Side-chain replacements in a minibinder against a nuclear transport factor 2 family protein

The target, a nuclear transport factor 2 family protein from Phycisphaerales: MSTTATPTPTSKPAFEMPPMSAEHKATEAVAKKLTEMIGARKNLDAIKELYADNAKHIEVMGGPGCDRITEGKSTLLQKAQQFHDSITIHGHTVGKPLVNGDQFLLPMSLDSTFNEGPMKGMRMNMQETALYTVKNGKISEAKFFYPGCGMDEK

The starting design, a minibinder of 92 residues: SFGLPKQNLPPFSSPSGEPLSPEEMRRKMEEYERWARRELGIEETRLQRNFWRQLLRLAQEQGGSPEQLSALSKMLSFFEDFLEELEERARQ

The site combined helix and strand residues of the target, including Phe83, Leu110, Met124, Met126 and Phe144, with loops around Met61, Pro118 and Met151. The binder began with its N-terminus against the helix and strands, its second helix beside target Pro64, and its third and fourth helices along the methionine-rich loops. Every structure and binding outcome described here was computed, not measured. Each trial made one replacement in the parent sequence, meaning the best design up to that point, and was compared with it.

Trial 1. The replacement p.Gly3Asp added an acid in the binder's first helix, where the glycine backbone had hydrogen-bonded to target Glu128. The predicted verdict for binding was no change, and the parent sequence stayed. Asp3 lay against target Phe83, but it lacked the backbone bond and brought its negative charge near target Glu59. The new packing may have offset those costs.

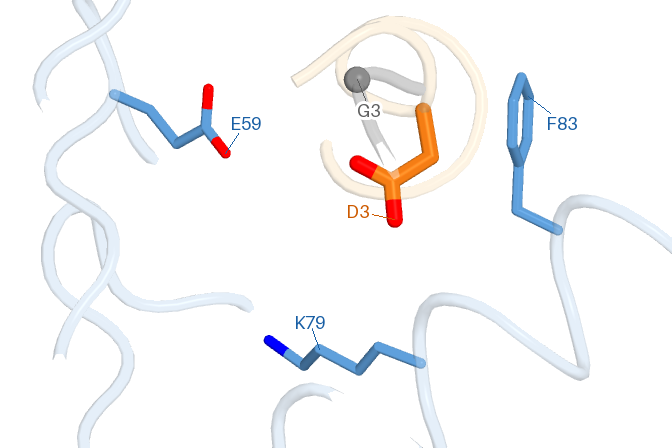
The p.Gly3Asp site near target Glu59, Lys79 and Phe83, with the old binder laid onto the new pose; in the close-ups the old side chain is gray, the new one orange and target residues blue. Dashes in these pictures mark polar contacts in a single prediction; only those that persist from model to model count as bonds in the text.

Trial 2. In p.Leu4Lys, a charged side chain replaced a first-helix leucine that had rested on target Phe83, Leu110 and Met126. The variant's predicted grip on the target loosened, and it was set aside. Lys4 still reached Phe83 and Met126 but not Leu110, and binder Gln7 lost its contacts. This greasy patch probably offered little compensation for burying an amino group.

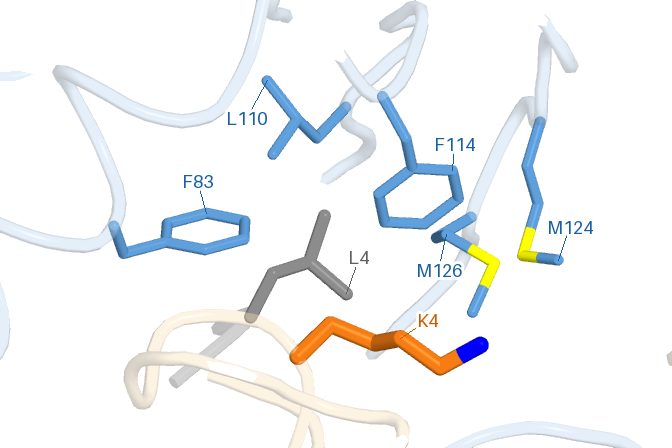
The p.Leu4Lys site with target Phe83, Leu110, Phe114, Met124 and Met126.

Trial 3. The replacement p.Leu55Lys made the same exchange in the third helix, where leucine had touched target Met119. The model estimated that binding was essentially unchanged, so the parent sequence stood. Lys55 lay along both Met119 and Met124 of the target. Lysine has a long hydrocarbon stem, which can plausibly stand in for leucine wherever its charged tip can reach water.

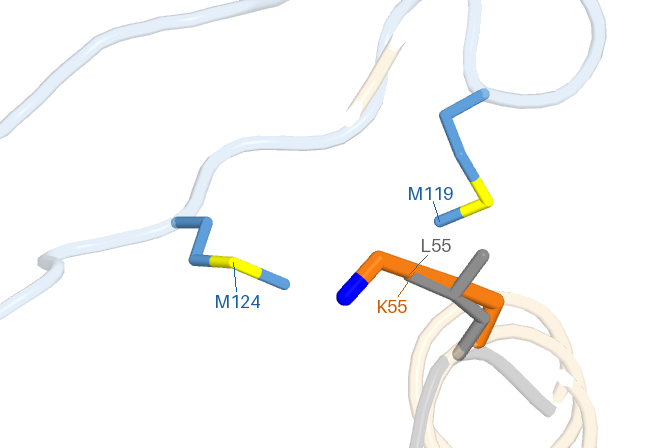
The p.Leu55Lys site with target Met119 and Met124.

Trial 4. With p.Gln7Thr, the first helix gave up a glutamine that had touched target Glu59 and Cys66 and hydrogen-bonded to the backbone of target Asp67. When this was modeled, the stability of the complex was little affected, and threonine was not kept. The shorter Thr7 made no lasting contact with the target, which suggested that the glutamine's interactions had been worth little.

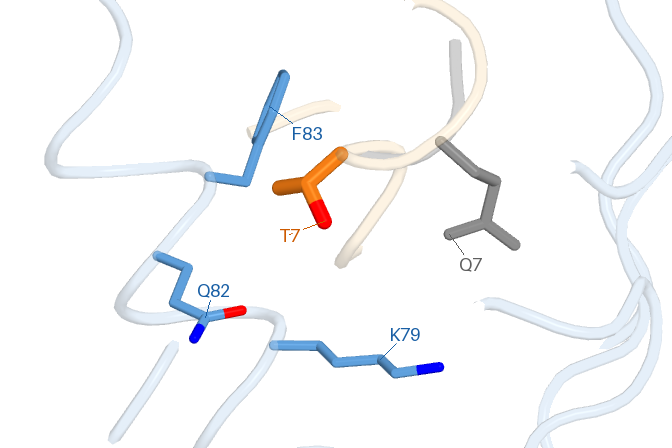
The p.Gln7Thr site near target Lys79, Gln82 and Phe83, with the old binder laid onto the new pose.

Trial 5. The replacement p.Leu58Tyr put an aromatic ring in the third helix, where leucine had nestled against target Met119 and Met124. This variant was predicted to bind far worse and was discarded. Tyr58 lay on target Arg123 and Met124 and hydrogen-bonded to the backbone of Arg123 and Asn125. However, it left Met119, and binder Gln62 lost its own bond to Arg123. The ring seemed too long for the leucine's place, gaining new bonds at the expense of an existing fit.

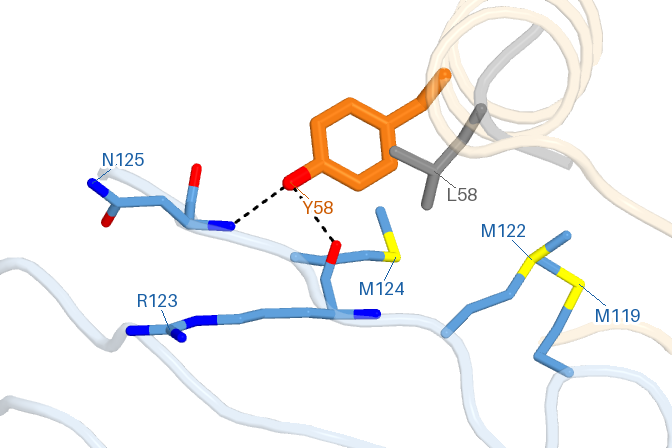
The p.Leu58Tyr site with target Met119, Met122, Arg123, Met124 and Asn125.

Trial 6. In p.Asn8Phe, a large hydrophobic group replaced a first-helix asparagine that had no consistent partner on the target. Engineered into the parent sequence, it left predicted binding about where it was and was not retained. Phe8 only grazed target Met61, so it probably buried too little surface to matter.

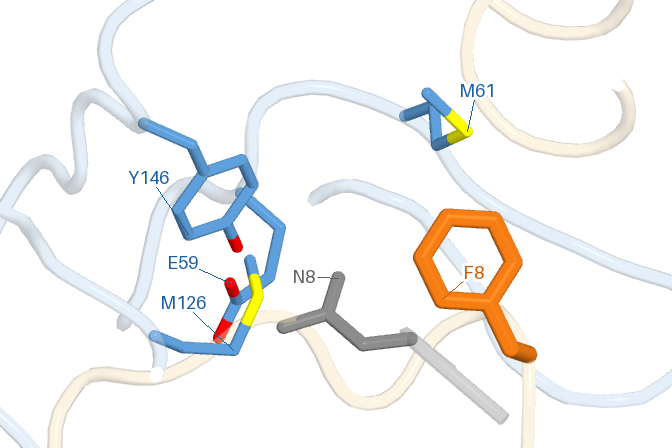
The p.Asn8Phe site with target Glu59, Met61, Met126 and Tyr146.

Trial 7. The replacement p.Gln54Glu charged a third-helix position that had brushed target Pro147, Gly148 and Cys149. Once it was introduced, the computed verdict was no change in binding, and the parent sequence remained. Glu54 had no persistent target contact, and the salt bridge from binder Arg57 to target Glu153 disappeared. Neither the glutamine nor that bridge appeared essential.

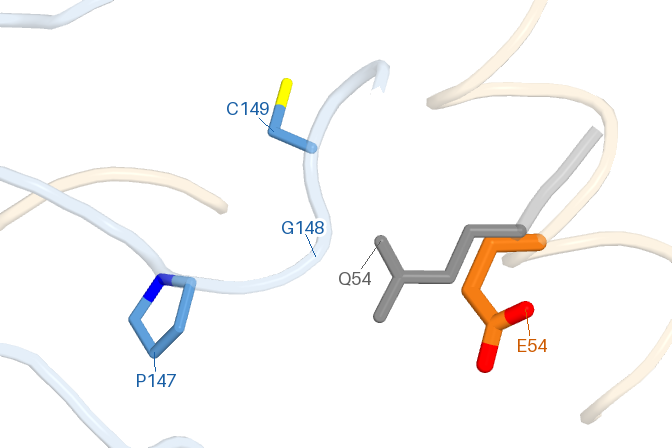
The p.Gln54Glu site with target Pro147, Gly148 and Cys149.

Trial 8. The replacement p.Ala71Phe enlarged a fourth-helix residue that had made no regular contact with the target. The modeled grip tightened greatly, and this variant became the parent sequence. Phe71 settled against target Pro118. Elsewhere, binder Leu9 gained target Met119, binder Pro10 gained target Cys66, and binder Gln7 traded its earlier partners for target Phe114. Aromatic faces stack well on proline rings, so the phenylalanine probably helped enclose a loop that alanine could not reach.

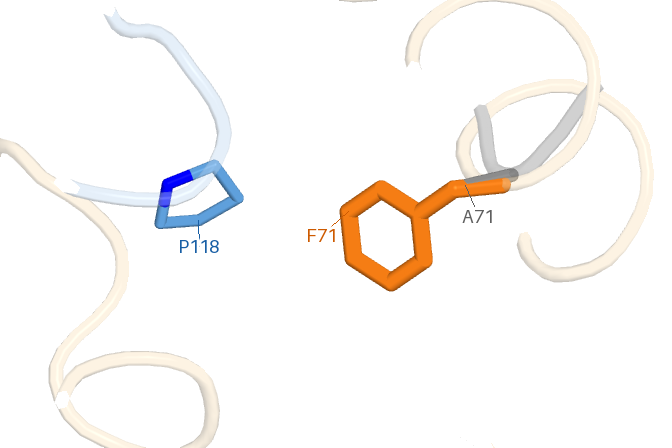
The p.Ala71Phe site with target Pro118.

Trial 9. In p.Leu9Ser, a small polar residue replaced the first-helix leucine that now sat on target Pro118 and Met119. The model estimated that this diminished binding, and leucine was kept. Ser9 merely skimmed target Glu116, while binder Gln7 and Pro11 lost their contacts with target Phe114 and Pro64, respectively. The likely cause was the loss of hydrophobic cover over the Pro118 loop.

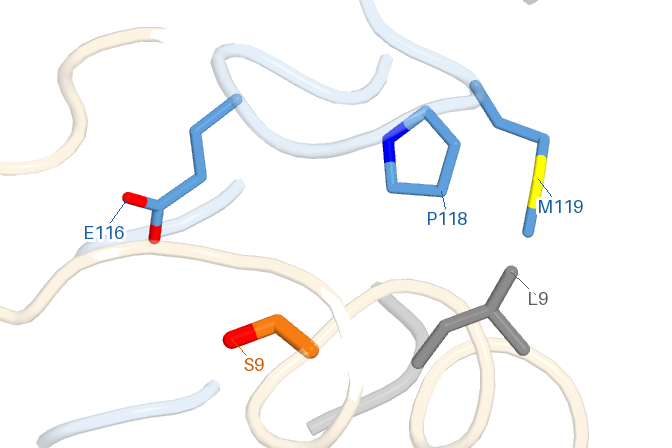
The p.Leu9Ser site with target Glu116, Pro118 and Met119.

Trial 10. The replacement p.Lys6Gln removed a charge from the first helix, where lysine was only just in touch with target Cys66 in this parent sequence. In the model the complex was neither stabilized nor destabilized, so lysine stayed. Gln6 met target Met61 and Gly62 and hydrogen-bonded to the Gly62 backbone. Binder Phe2 and Leu9 slipped off target Phe83 and Met119, respectively, perhaps cancelling the gain.

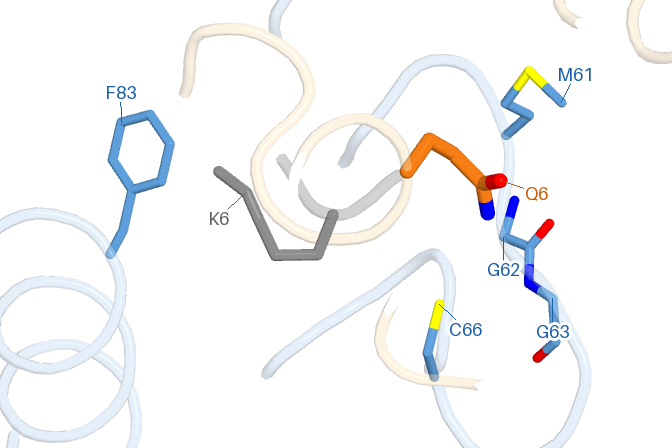
The p.Lys6Gln site with target Met61, Gly62, Gly63, Cys66 and Phe83.

Trial 11. With p.Gln62Trp, an indole replaced the third-helix glutamine that had lain against target Met122 and Arg123 and hydrogen-bonded to the Arg123 backbone. The variant was predicted to bind far worse and was dropped. Its placement on the target was too uncertain for contacts to be described. One possibility was that bulky tryptophan could not reproduce the slim amide's approach to the target backbone.

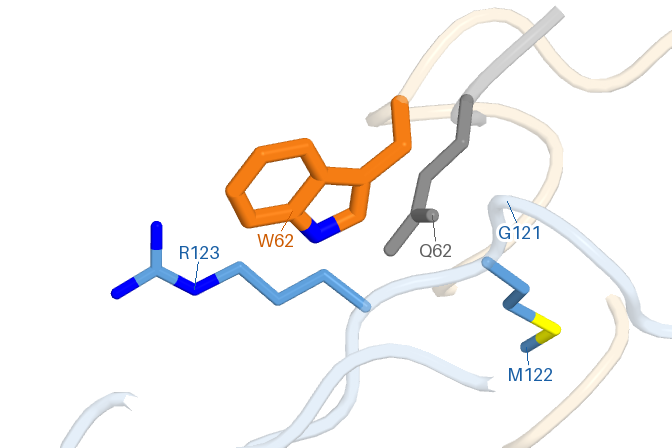
The p.Gln62Trp site with target Gly121, Met122 and Arg123.

Trial 12. The replacement p.Gln54Ile returned to the third-helix glutamine at the fringe of target Pro147, Gly148 and Cys149. Built into the parent sequence, it preserved predicted binding without improving it and was not adopted. Ile54 rested on target Met151 and the binder shifted, bringing its Ser1 to target Glu59 and its Phe2 to target Met126 and Glu128, while first-helix contacts were lost. With glutamate also tolerated, position 54 seemed fairly indifferent to chemistry.

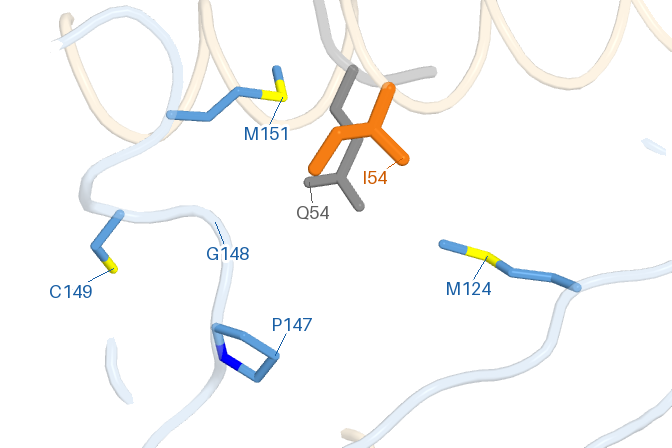
The p.Gln54Ile site with target Met124, Pro147, Gly148, Cys149 and Met151.

Trial 13. In p.Gly3His, an imidazole was added to the first-helix glycine whose backbone bonded to target Glu128. The predicted verdict was impaired binding, and glycine stayed. His3 hydrogen-bonded to target Glu59 and Glu128 and pressed against Phe144 and Tyr146, favorable-looking contacts that did not explain the result. Aspartate had also given up the backbone bond without a penalty, albeit in an earlier parent sequence, so crowding by the larger ring was a tentative explanation.

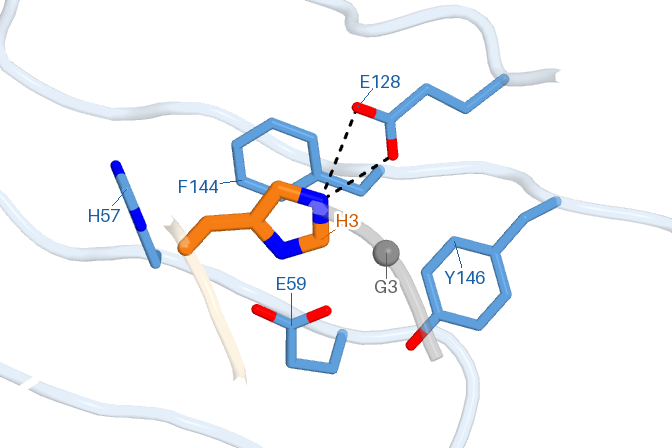
The p.Gly3His site with target His57, Glu59, Glu128, Phe144 and Tyr146, with the old binder laid onto the new pose.

Trial 14. The replacement p.Ala59Val slightly enlarged a third-helix residue that had made glancing contact with target Met122. The computed grip neither tightened nor loosened, and the parent sequence was unchanged. Val59 fitted against target Met119 and Met122. Its hydrophobicity suited them, but valine's weaker preference for helices may have offset the modest extra burial.

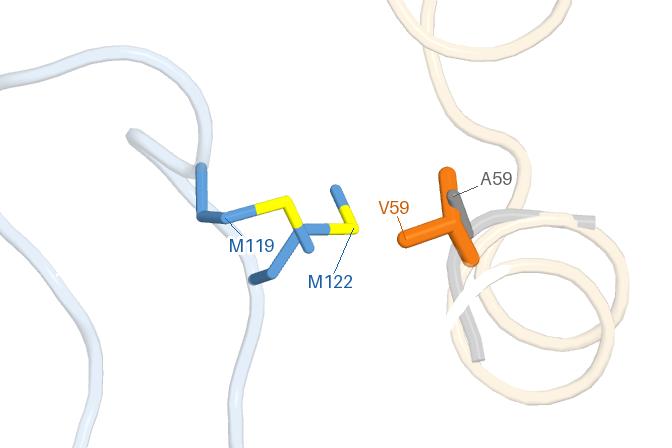
The p.Ala59Val site with target Met119 and Met122.

Trial 15. The replacement p.Ser13Ala removed a hydroxyl from the loop after the binder's first helix, where serine had lightly touched target Gly117 and Pro118. The model estimated no appreciable change in binding, and serine was retained. Ala13 just reached Gly117, and the binder moved, with its Ser1 and Phe2 gaining the same contacts as in trial 12. The hydroxyl appeared dispensable.

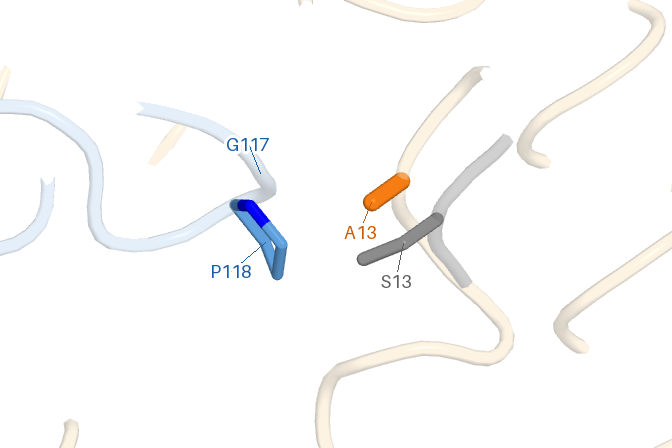
The p.Ser13Ala site with target Gly117 and Pro118.

Trial 16. In p.Pro10Lys, a flexible, charged residue replaced a first-helix proline that had leaned on target Cys66. When this was modeled, the complex was stabilized, and the variant became the parent sequence, carrying Phe71 with it. Lys10 itself scarcely reached target Gln82. The binder repositioned, however, and its Ser1 hydrogen-bonded to target Glu59 through both side chain and backbone, and to target Tyr146 through its backbone. The benefit was probably indirect, with removal of the rigid proline letting the N-terminus seat more fully.

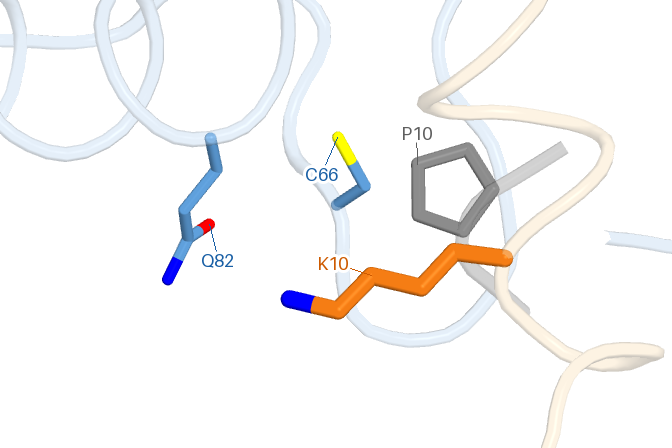
The p.Pro10Lys site with target Cys66 and Gln82.

Trial 17. The replacement p.Ser1Asn enlarged the binder's first residue, which now touched target Phe144, bonded through its backbone to target Glu59, Glu128 and Tyr146, and offered its hydroxyl to Glu59. The variant was predicted to bind worse, so serine stayed. Asn1 hydrogen-bonded to target His57 and Glu59 and still touched Phe144, but of the backbone bonds only that to Glu128 survived. Binder Lys6 also left target Gln82 and Ser86. The larger side chain probably displaced the terminus from its polar niche.

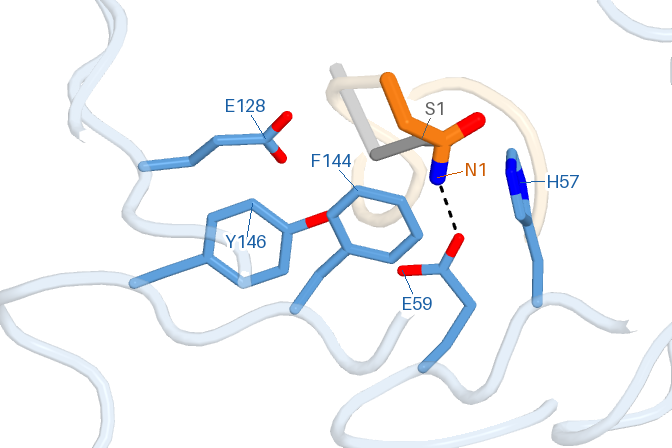
The p.Ser1Asn site with target His57, Glu59, Glu128, Phe144 and Tyr146.

Trial 18. With p.Arg46Tyr, a neutral ring replaced a third-helix arginine that had lain alongside target Lys154. Engineered into the parent sequence, it loosened predicted binding and was not kept. Tyr46 came only marginally into contact with target Glu153, and neighboring binder Leu47 lost target Met151. A long, positive side chain may have better suited this tail of the target, which carries Asp152 and Glu153, although Arg46 itself had formed no salt bridge.

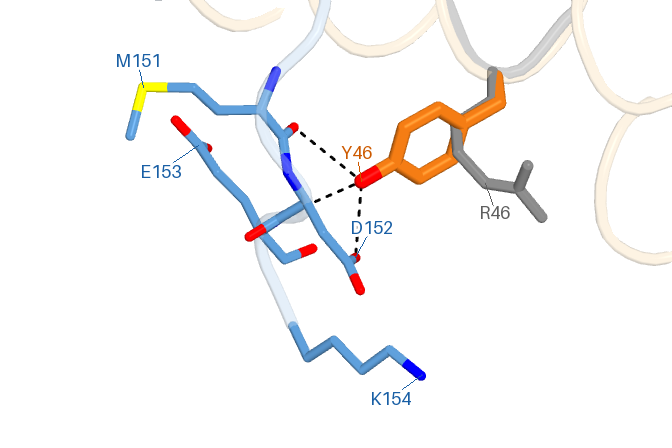
The p.Arg46Tyr site with target Met151, Asp152, Glu153 and Lys154.

The best design overall was p.Pro10Lys/p.Ala71Phe. Its interface was modeled with confidence, and it was predicted to bind far better than the starting design.

Its sequence: SFGLPKQNLKPFSSPSGEPLSPEEMRRKMEEYERWARRELGIEETRLQRNFWRQLLRLAQEQGGSPEQLSFLSKMLSFFEDFLEELEERARQ

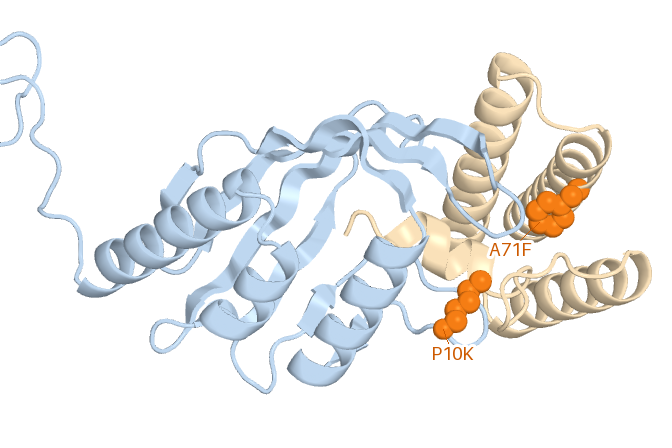
The whole final complex, with the target pale blue, the binder pale orange and the side chains that differ from the start as orange spheres.

The predictions favored hydrophobic cover over target Pro118 and Met119, with an aromatic ring at binder position 71 and leucine at position 9. Beside target Arg123 and Met124, they favored a compact aliphatic residue at binder position 58 and a glutamine at 62 that could bond to the target backbone. At the N-terminus they favored a small serine among target Glu59, Glu128 and Tyr146, little bulk at binder position 3, leucine over lysine at 4, and lysine over proline at 10. Arginine was preferred to tyrosine at binder position 46, by the target's charged tail. Binder Phe2, Trp35, Leu47 and Phe51 also supplied hydrophobic packing, but were never varied.

The replacements tried at binder positions 6, 7, 8, 13, 54, 55 and 59 made little predicted difference. The changes to avoid, according to the models, were large rings at positions 58 and 62 above all, followed by polar residues in place of Leu4 or Leu9 and extra bulk that gained side-chain contacts while unseating the N-terminal backbone.